# Shaping a nanobody against a bacterial tetraphosphatase

A tryptophan on one of the target's strands marks this site, offering a binder both an aromatic ring and backbone groups to pair with. The target is bis(5'-nucleosyl)-tetraphosphatase (asymmetrical) from Endomicrobiia, possibly a single domain of it, and the binder is a 125-residue nanobody. All structures and outcomes here come from prediction, not from lab measurement.

Target sequence: MLKEFSCGAVVYKVESGQPVFLLVFSKRNGNWGFPKGHIESGETEKSAAKREIFEETGISEIEFVGNFRAEDTYIISGALKETKDKPVEKHSVYFLAKALIETEKYDVNEISEVAWFNKADAKNKLSFENQKKMLELANEAIIKTEGI

Starting nanobody: QVQLVESGGGSVQAGGSLRLSCAASGNTSSINIMGWFRQGPGKEREGVASIGWSGGRTYYTDSVKGRFTISQDNAKNTIYLQMNSLKPEDTAMYFCAGRFRRRISPLSRLDRIYWGRGTQVTVSS

Numbering runs sequentially along each chain, with no antibody scheme. The tryptophan is target Trp116, and the binder's CDR3 lies alongside it. Each round makes substitutions in the current lead, initially the starting nanobody, and is compared with that lead.

## The CDR contacts around target Glu102 to Tyr106

Round 1 is Y59R + R99Y + R101K. The short version: binding is predicted to be much worse. In the current lead, CDR2 Tyr59 rests on target Lys105, while CDR3 Arg99 hydrogen-bonds through its backbone to target Tyr106 and Arg101 forms a salt bridge with target Glu102. Arginine beside Lys105 could be repulsive, but the variant has no reliable pose to check this against.

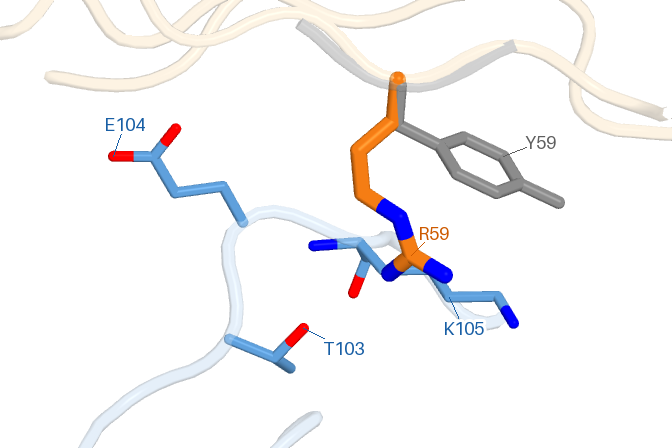
Y59R overlaid on the earlier pose near target Thr103, Glu104 and Lys105, with the old side chain gray, the new one orange and target residues blue. In every panel, a dashed line is a polar contact in that particular model; the description keeps to bonds found in a majority of the models.

Round 2 tries Y59D + G98Y + L107K, and the binder is expected to be far looser than the current lead. Aspartate could complement target Lys105, but CDR3 also gains a ring at Gly98, which grazes target Tyr106, and a charge at Leu107, which lies against target Gln18 and Val20. Either might be costly, though the model cannot place the variant.

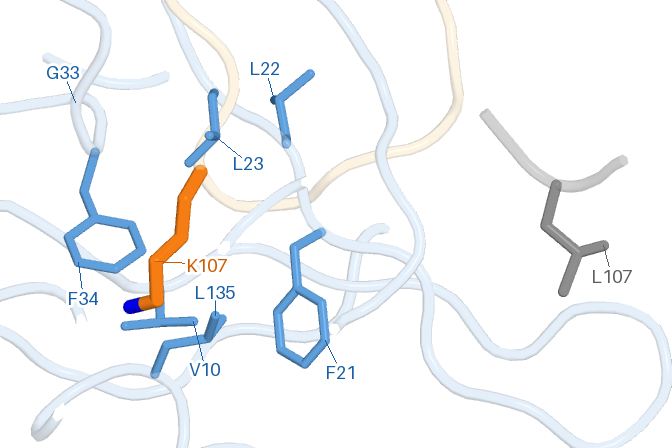
L107K overlaid on the earlier pose, with target residues including Val10, Phe21, Leu22 and Leu23.

## CDR3 along target Trp116 and Phe117

In round 3, the L107V + S108N variant's predicted affinity sinks below the current lead's. Binder Ser108 sits against target Phe117 and hydrogen-bonds to Asp121 and the Asn118 backbone. Both substitutions are chemically mild, and with no trustworthy pose the contacts don't explain the drop.

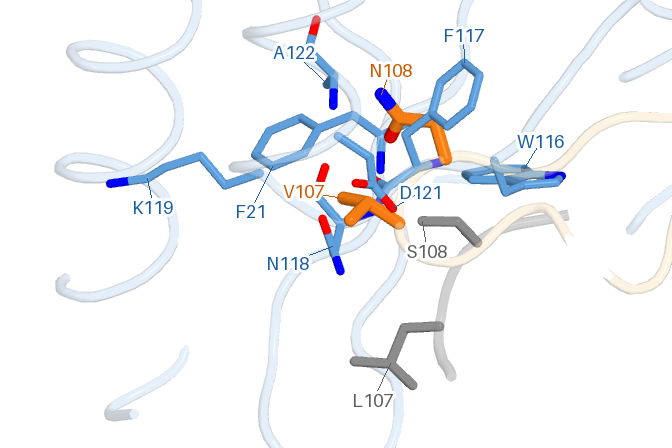
L107V + S108N on the earlier pose, near target Trp116, Phe117, Asn118 and Asp121.

For round 4, consider I33F + R109K: predicted affinity is lowered. CDR1 Ile33 touches target Glu104 and Tyr106. Binder Arg109 packs on target Trp116, pairs with its backbone and forms a salt bridge with Glu15, close to the like-charged Lys13. Lysine keeps the charge but lacks arginine's flat guanidinium group, which may matter beside a ring. The variant's pose is uncertain.

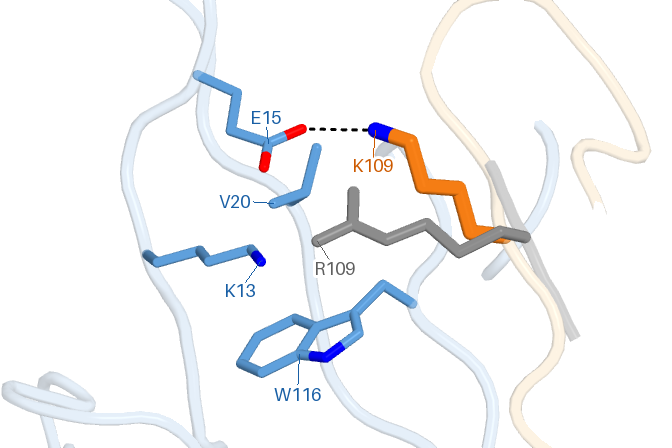
R109K with target Lys13, Glu15, Val20 and Trp116.

Round 5 brings I33F + S108N + I113A, and the binder gains a great deal of predicted affinity. The pose shifts. Binder Phe33 now meets target Lys105, Val108 and Ile111, and Asn108 keeps the serine's packing and hydrogen bonds. Binder Ala113 still touches target Ile111 and adds packing and a backbone hydrogen bond to Glu113.

CDR2 Trp53 and Ser54 also pick up hydrogen bonds to target Glu104. In exchange, binder Phe37 and Ser50 leave target Tyr106, and Ser105 loses its bond to target Asp121. The smaller alanine may let the backbone settle closer, but no substitution is isolated. All three carry forward in the new lead.

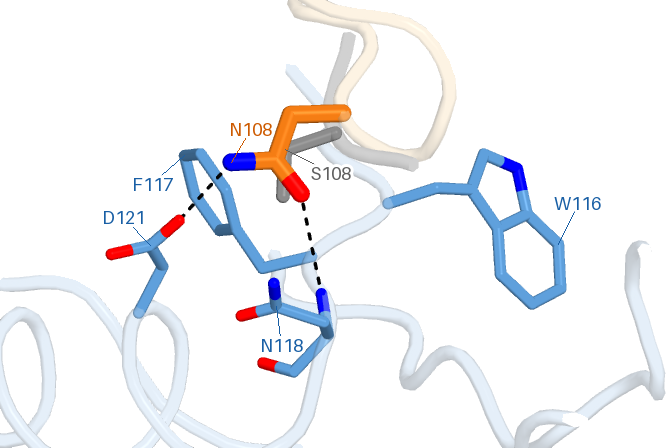
S108N with target Trp116, Phe117, Asn118 and Asp121.

## CDR1 and CDR2 beside target Glu104

Round 6 is G52A + G55L + I104V. According to the prediction, it binds much worse than the current lead. CDR2 Gly52 brushes target Glu104 and the Gly55 backbone hydrogen-bonds to it, while CDR3 Ile104 only just reaches target Phe117. Added bulk may crowd the CDR2 turn, though no dependable pose shows this.

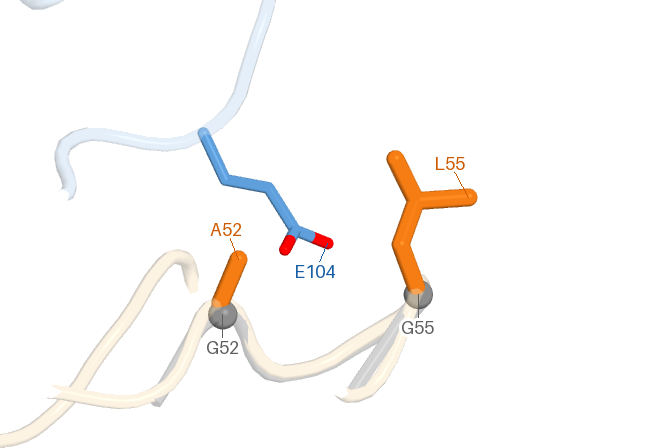
G55L + G52A overlaid on the earlier pose beside target Glu104.

The short version for round 7, F33Q + W53N + G55N: likely much weaker binding in the model, which finds no clear pose. Glutamine replaces the binder ring that covers target Val108 and Ile111, plausibly a poor trade on a greasy patch. Binder Trp53 and Gly55 bond to target Glu104 through their backbones, so asparagines there could alter the loop's shape.

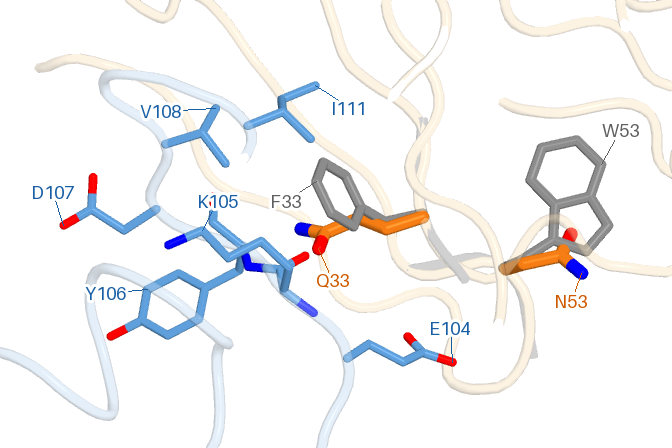
F33Q + W53N on the earlier pose, with target Glu104 to Val108 and Ile111.

## CDR3 near target Val20 and Trp32

Round 8 tests R102E + L107V, which is computed to be far looser than the current lead. Binder Arg102 has no steady partner, while Leu107 now contacts target Glu15, Gln18, Val20 and Asn118. The variant cannot be placed reliably, and the old contacts don't explain so large a loss.

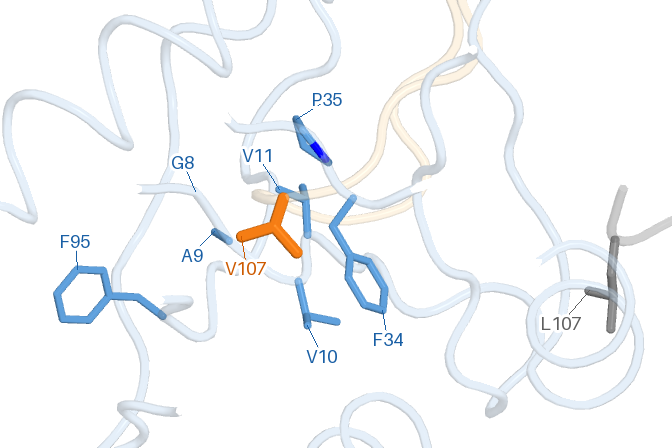
L107V overlaid on the earlier pose, with target Gly8 to Val11, Phe34, Pro35 and Phe95.

In round 9, the predicted affinity of L107V + L110V falls well below the current lead's. Binder Leu110 leans on target Trp32. Valine is shorter and branches next to the backbone, so it may fit that ring less well, although the pose is unresolved and two leucines change together.

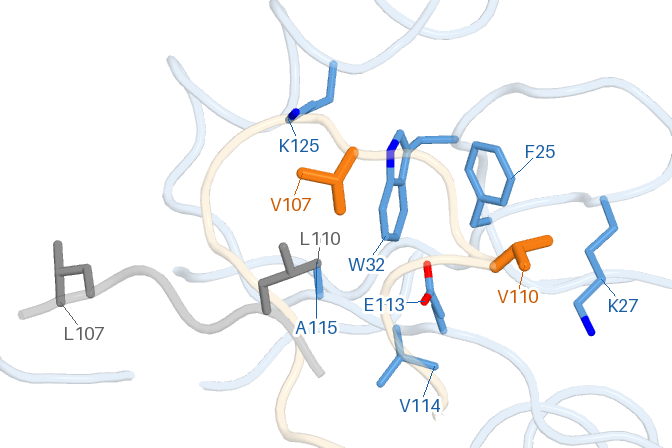
L107V + L110V on the earlier pose, with target residues including Trp32, Glu113, Val114 and Ala115.

For round 10, consider G55A + I104L + L107V: predicted affinity is raised. Binder Ala55 keeps the backbone bond to target Glu104, and Leu104 packs against target Phe117, which isoleucine hardly reached. Binder Val107 retains only target Glu15 and Gln18, and Arg99 loses a hydrogen bond to the target's Glu56 backbone.

Better coverage of Phe117 is a plausible source of the gain. Valine at 107 is evidently acceptable in this company, so it cannot simply be blamed for the earlier losses. This variant becomes the current lead.

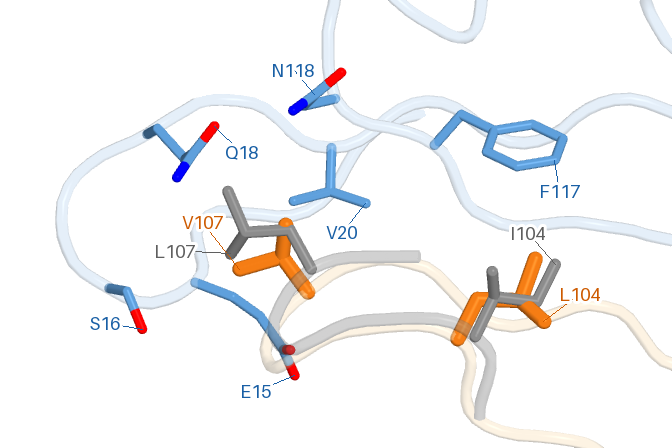
L107V + I104L with target Glu15, Gln18, Val20, Phe117 and Asn118.

With S54Y + L110F in round 11, the binder loses much of its predicted affinity, along with a defined pose. Tyrosine replaces the small CDR2 serine that hydrogen-bonds to target Glu104, and phenylalanine replaces the leucine against target Trp32. Either ring may be too bulky for its spot.

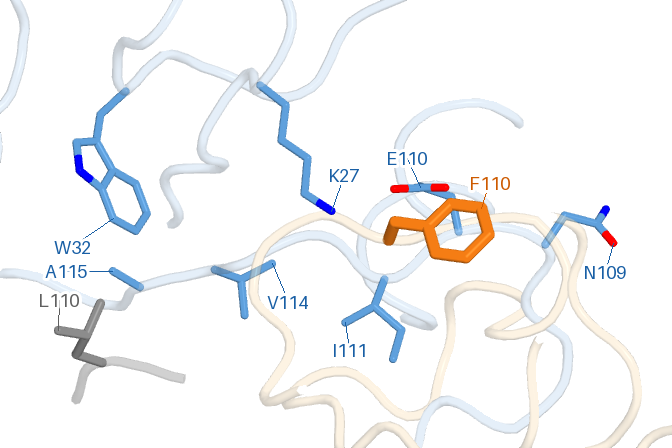
L110F overlaid on the earlier pose, with target residues including Lys27, Trp32, Ile111 and Val114.

Round 12 is F33P + R109Y + L110I, which the prediction puts far below the current lead, with no settled pose. Proline removes the CDR1 ring and restricts the backbone. Tyrosine cannot keep binder Arg109's salt bridge, now with target Glu102, and isoleucine changes the shape presented to target Trp32. Any of these could contribute.

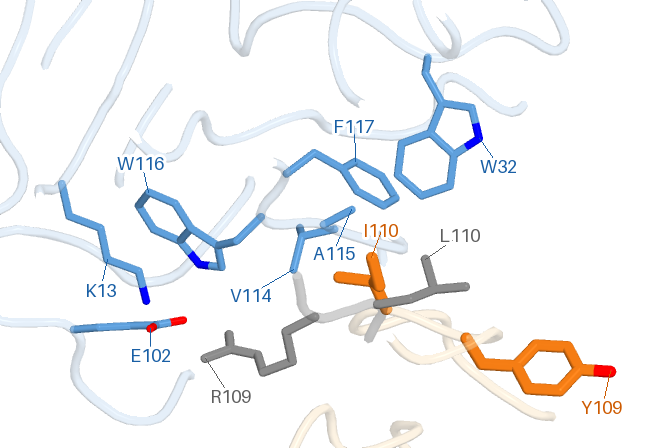
R109Y + L110I on the earlier pose, with target Lys13, Trp32, Glu102 and Val114 to Phe117.

## The target loop from Glu104 to Glu113

The short version for round 13, F33M + A97F: much worse predicted binding. Methionine keeps binder position 33 hydrophobic but gives up its flat face, while phenylalanine adds bulk where binder Ala97 just grazes target Ile111. Moving the ring seems not to preserve the fit, though the model offers no firm pose.

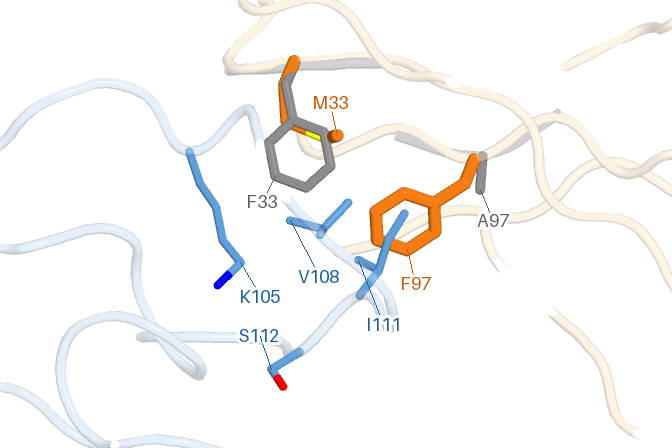
F33M + A97F on the earlier pose, with target Lys105, Val108, Ile111 and Ser112.

Round 14 tries N32V + R102E, and the binder is predicted to be tighter than the current lead. CDR1 Val32 packs against target Glu104, which asparagine only skimmed. Binder Glu102, like the arginine before it, has no steady contact. Binder Arg109 regains its packing on target Trp116, while Ala55 loses its bond to target Glu104, and Arg99 lets go of target Val114 and the Thr57 backbone.

The new CDR1 packing may help, but the charge reversal could also act indirectly. Both substitutions carry forward.

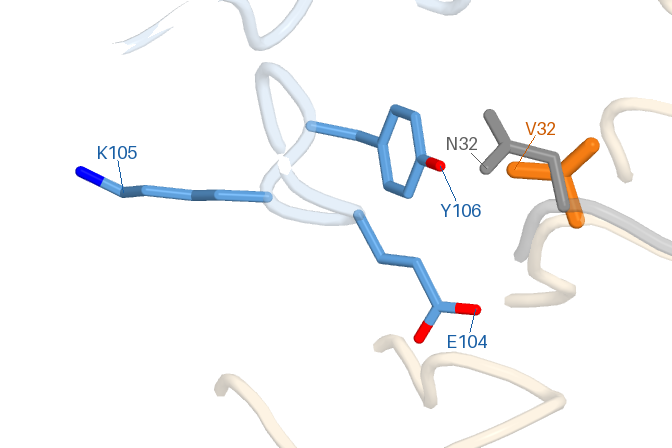
N32V with target Glu104, Lys105 and Tyr106.

In round 15, the modelled affinity of S54N + G98W + D111R drops far below the current lead's. Binder Asp111 pairs backbones with target Val114 but lies near the like-charged target Glu102, so arginine looks reasonable on charge alone. However, tryptophan may not fit where binder Gly98 skims target Ile111, and asparagine could disturb Ser54's backbone bond to target Glu104. No credible pose separates these effects.

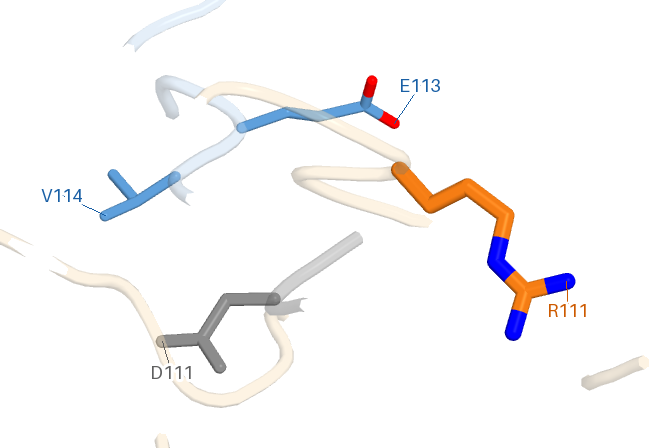
D111R overlaid on the earlier pose beside target Glu113 and Val114.

For round 16, consider G52L + R99S: predicted affinity is sharply lowered, and the pose is uncertain. Binder Arg99 now hydrogen-bonds to the target's Ser112 backbone, probably beyond a serine's reach. Leucine at binder position 52 may also crowd the approach to target Glu104.

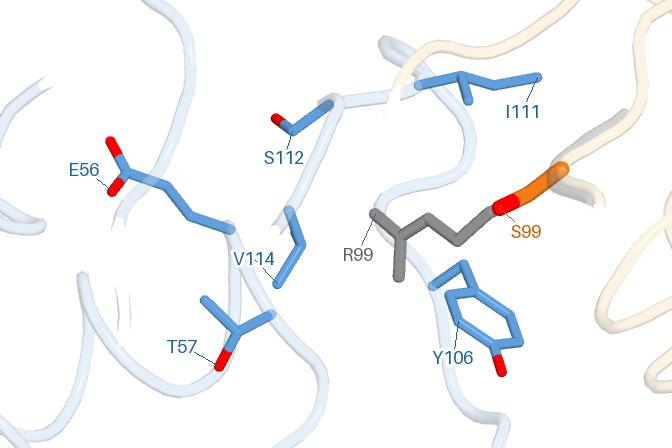
R99S on the earlier pose, with target Glu56, Thr57, Tyr106, Ile111, Ser112 and Val114.

With R99L + D111G + R112P in round 17, the binder suffers a large predicted loss of affinity and has no convincing pose. Leucine's side chain cannot hydrogen-bond to target Ser112. Binder Arg112 hardly touches target Glu113, but a glycine and proline here could distort the backbone pairing with target Val114.

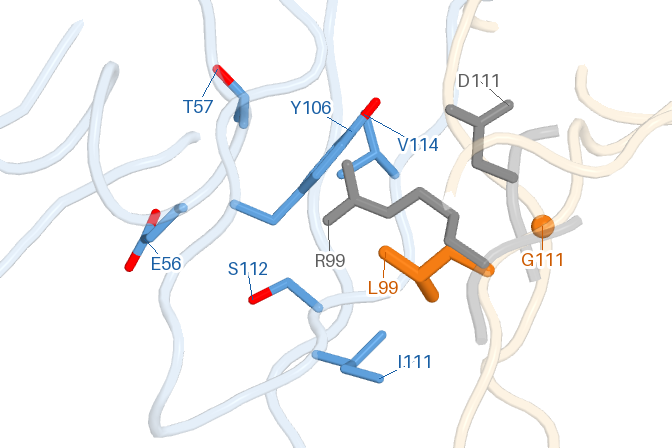
R99L + D111G on the earlier pose, with target Glu56, Thr57, Tyr106, Ile111, Ser112 and Val114.

## The whole interface

The best design is the round 14 variant, carrying N32V + I33F + G55A + R102E + I104L + L107V + S108N + I113A. It is predicted to bind far better than the start, and its interface is modelled with confidence.

Final nanobody: QVQLVESGGGSVQAGGSLRLSCAASGNTSSIVFMGWFRQGPGKEREGVASIGWSAGRTYYTDSVKGRFTISQDNAKNTIYLQMNSLKPEDTAMYFCAGRFRERLSPVNRLDRAYWGRGTQVTVSS

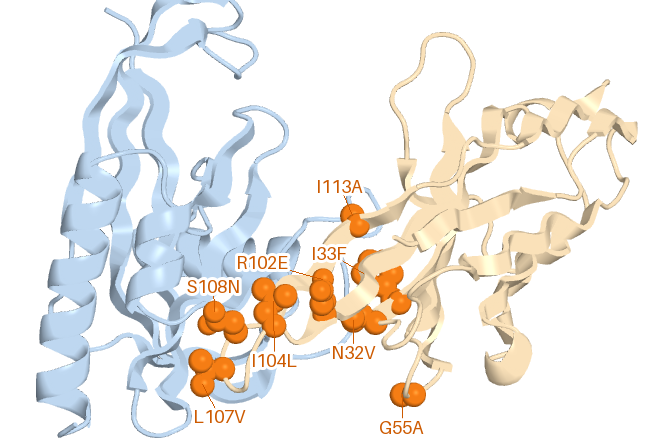
The final complex, with the target pale blue, the binder pale orange and side chains that differ from the start as orange spheres.

The predictions favor a CDR3 that follows the target's strand, with backbone bonds from binder Arg109 to Trp116, Asp111 to Val114 and Ala113 to Glu113. Around it, they favor binder arginines at 101 and 109 for target Glu102, and at 99 for the target's Ser112 backbone. The best design also has leucines at 104 and 110 for target Phe117 and Trp32, valine at 107 by target Val20, and a compact hydrogen-bonding residue at 108 for target Asn118 and Asp121.

On the target's loop, the favored arrangement is binder Phe33 against Tyr106 and Ile111, framework Phe37 against Val108, Asn109 and Ile111, and small Val32 and Ser54 beside Glu104.

The predictions argue against bulk at binder positions 52, 97 and 98, and against replacing Arg99, Arg109, Leu110 or the ring at 33. These are inferences from combinations: I33F, S108N, L107V and R102E each appear in both predicted losses and predicted gains, so judge a substitution together with those that accompany it.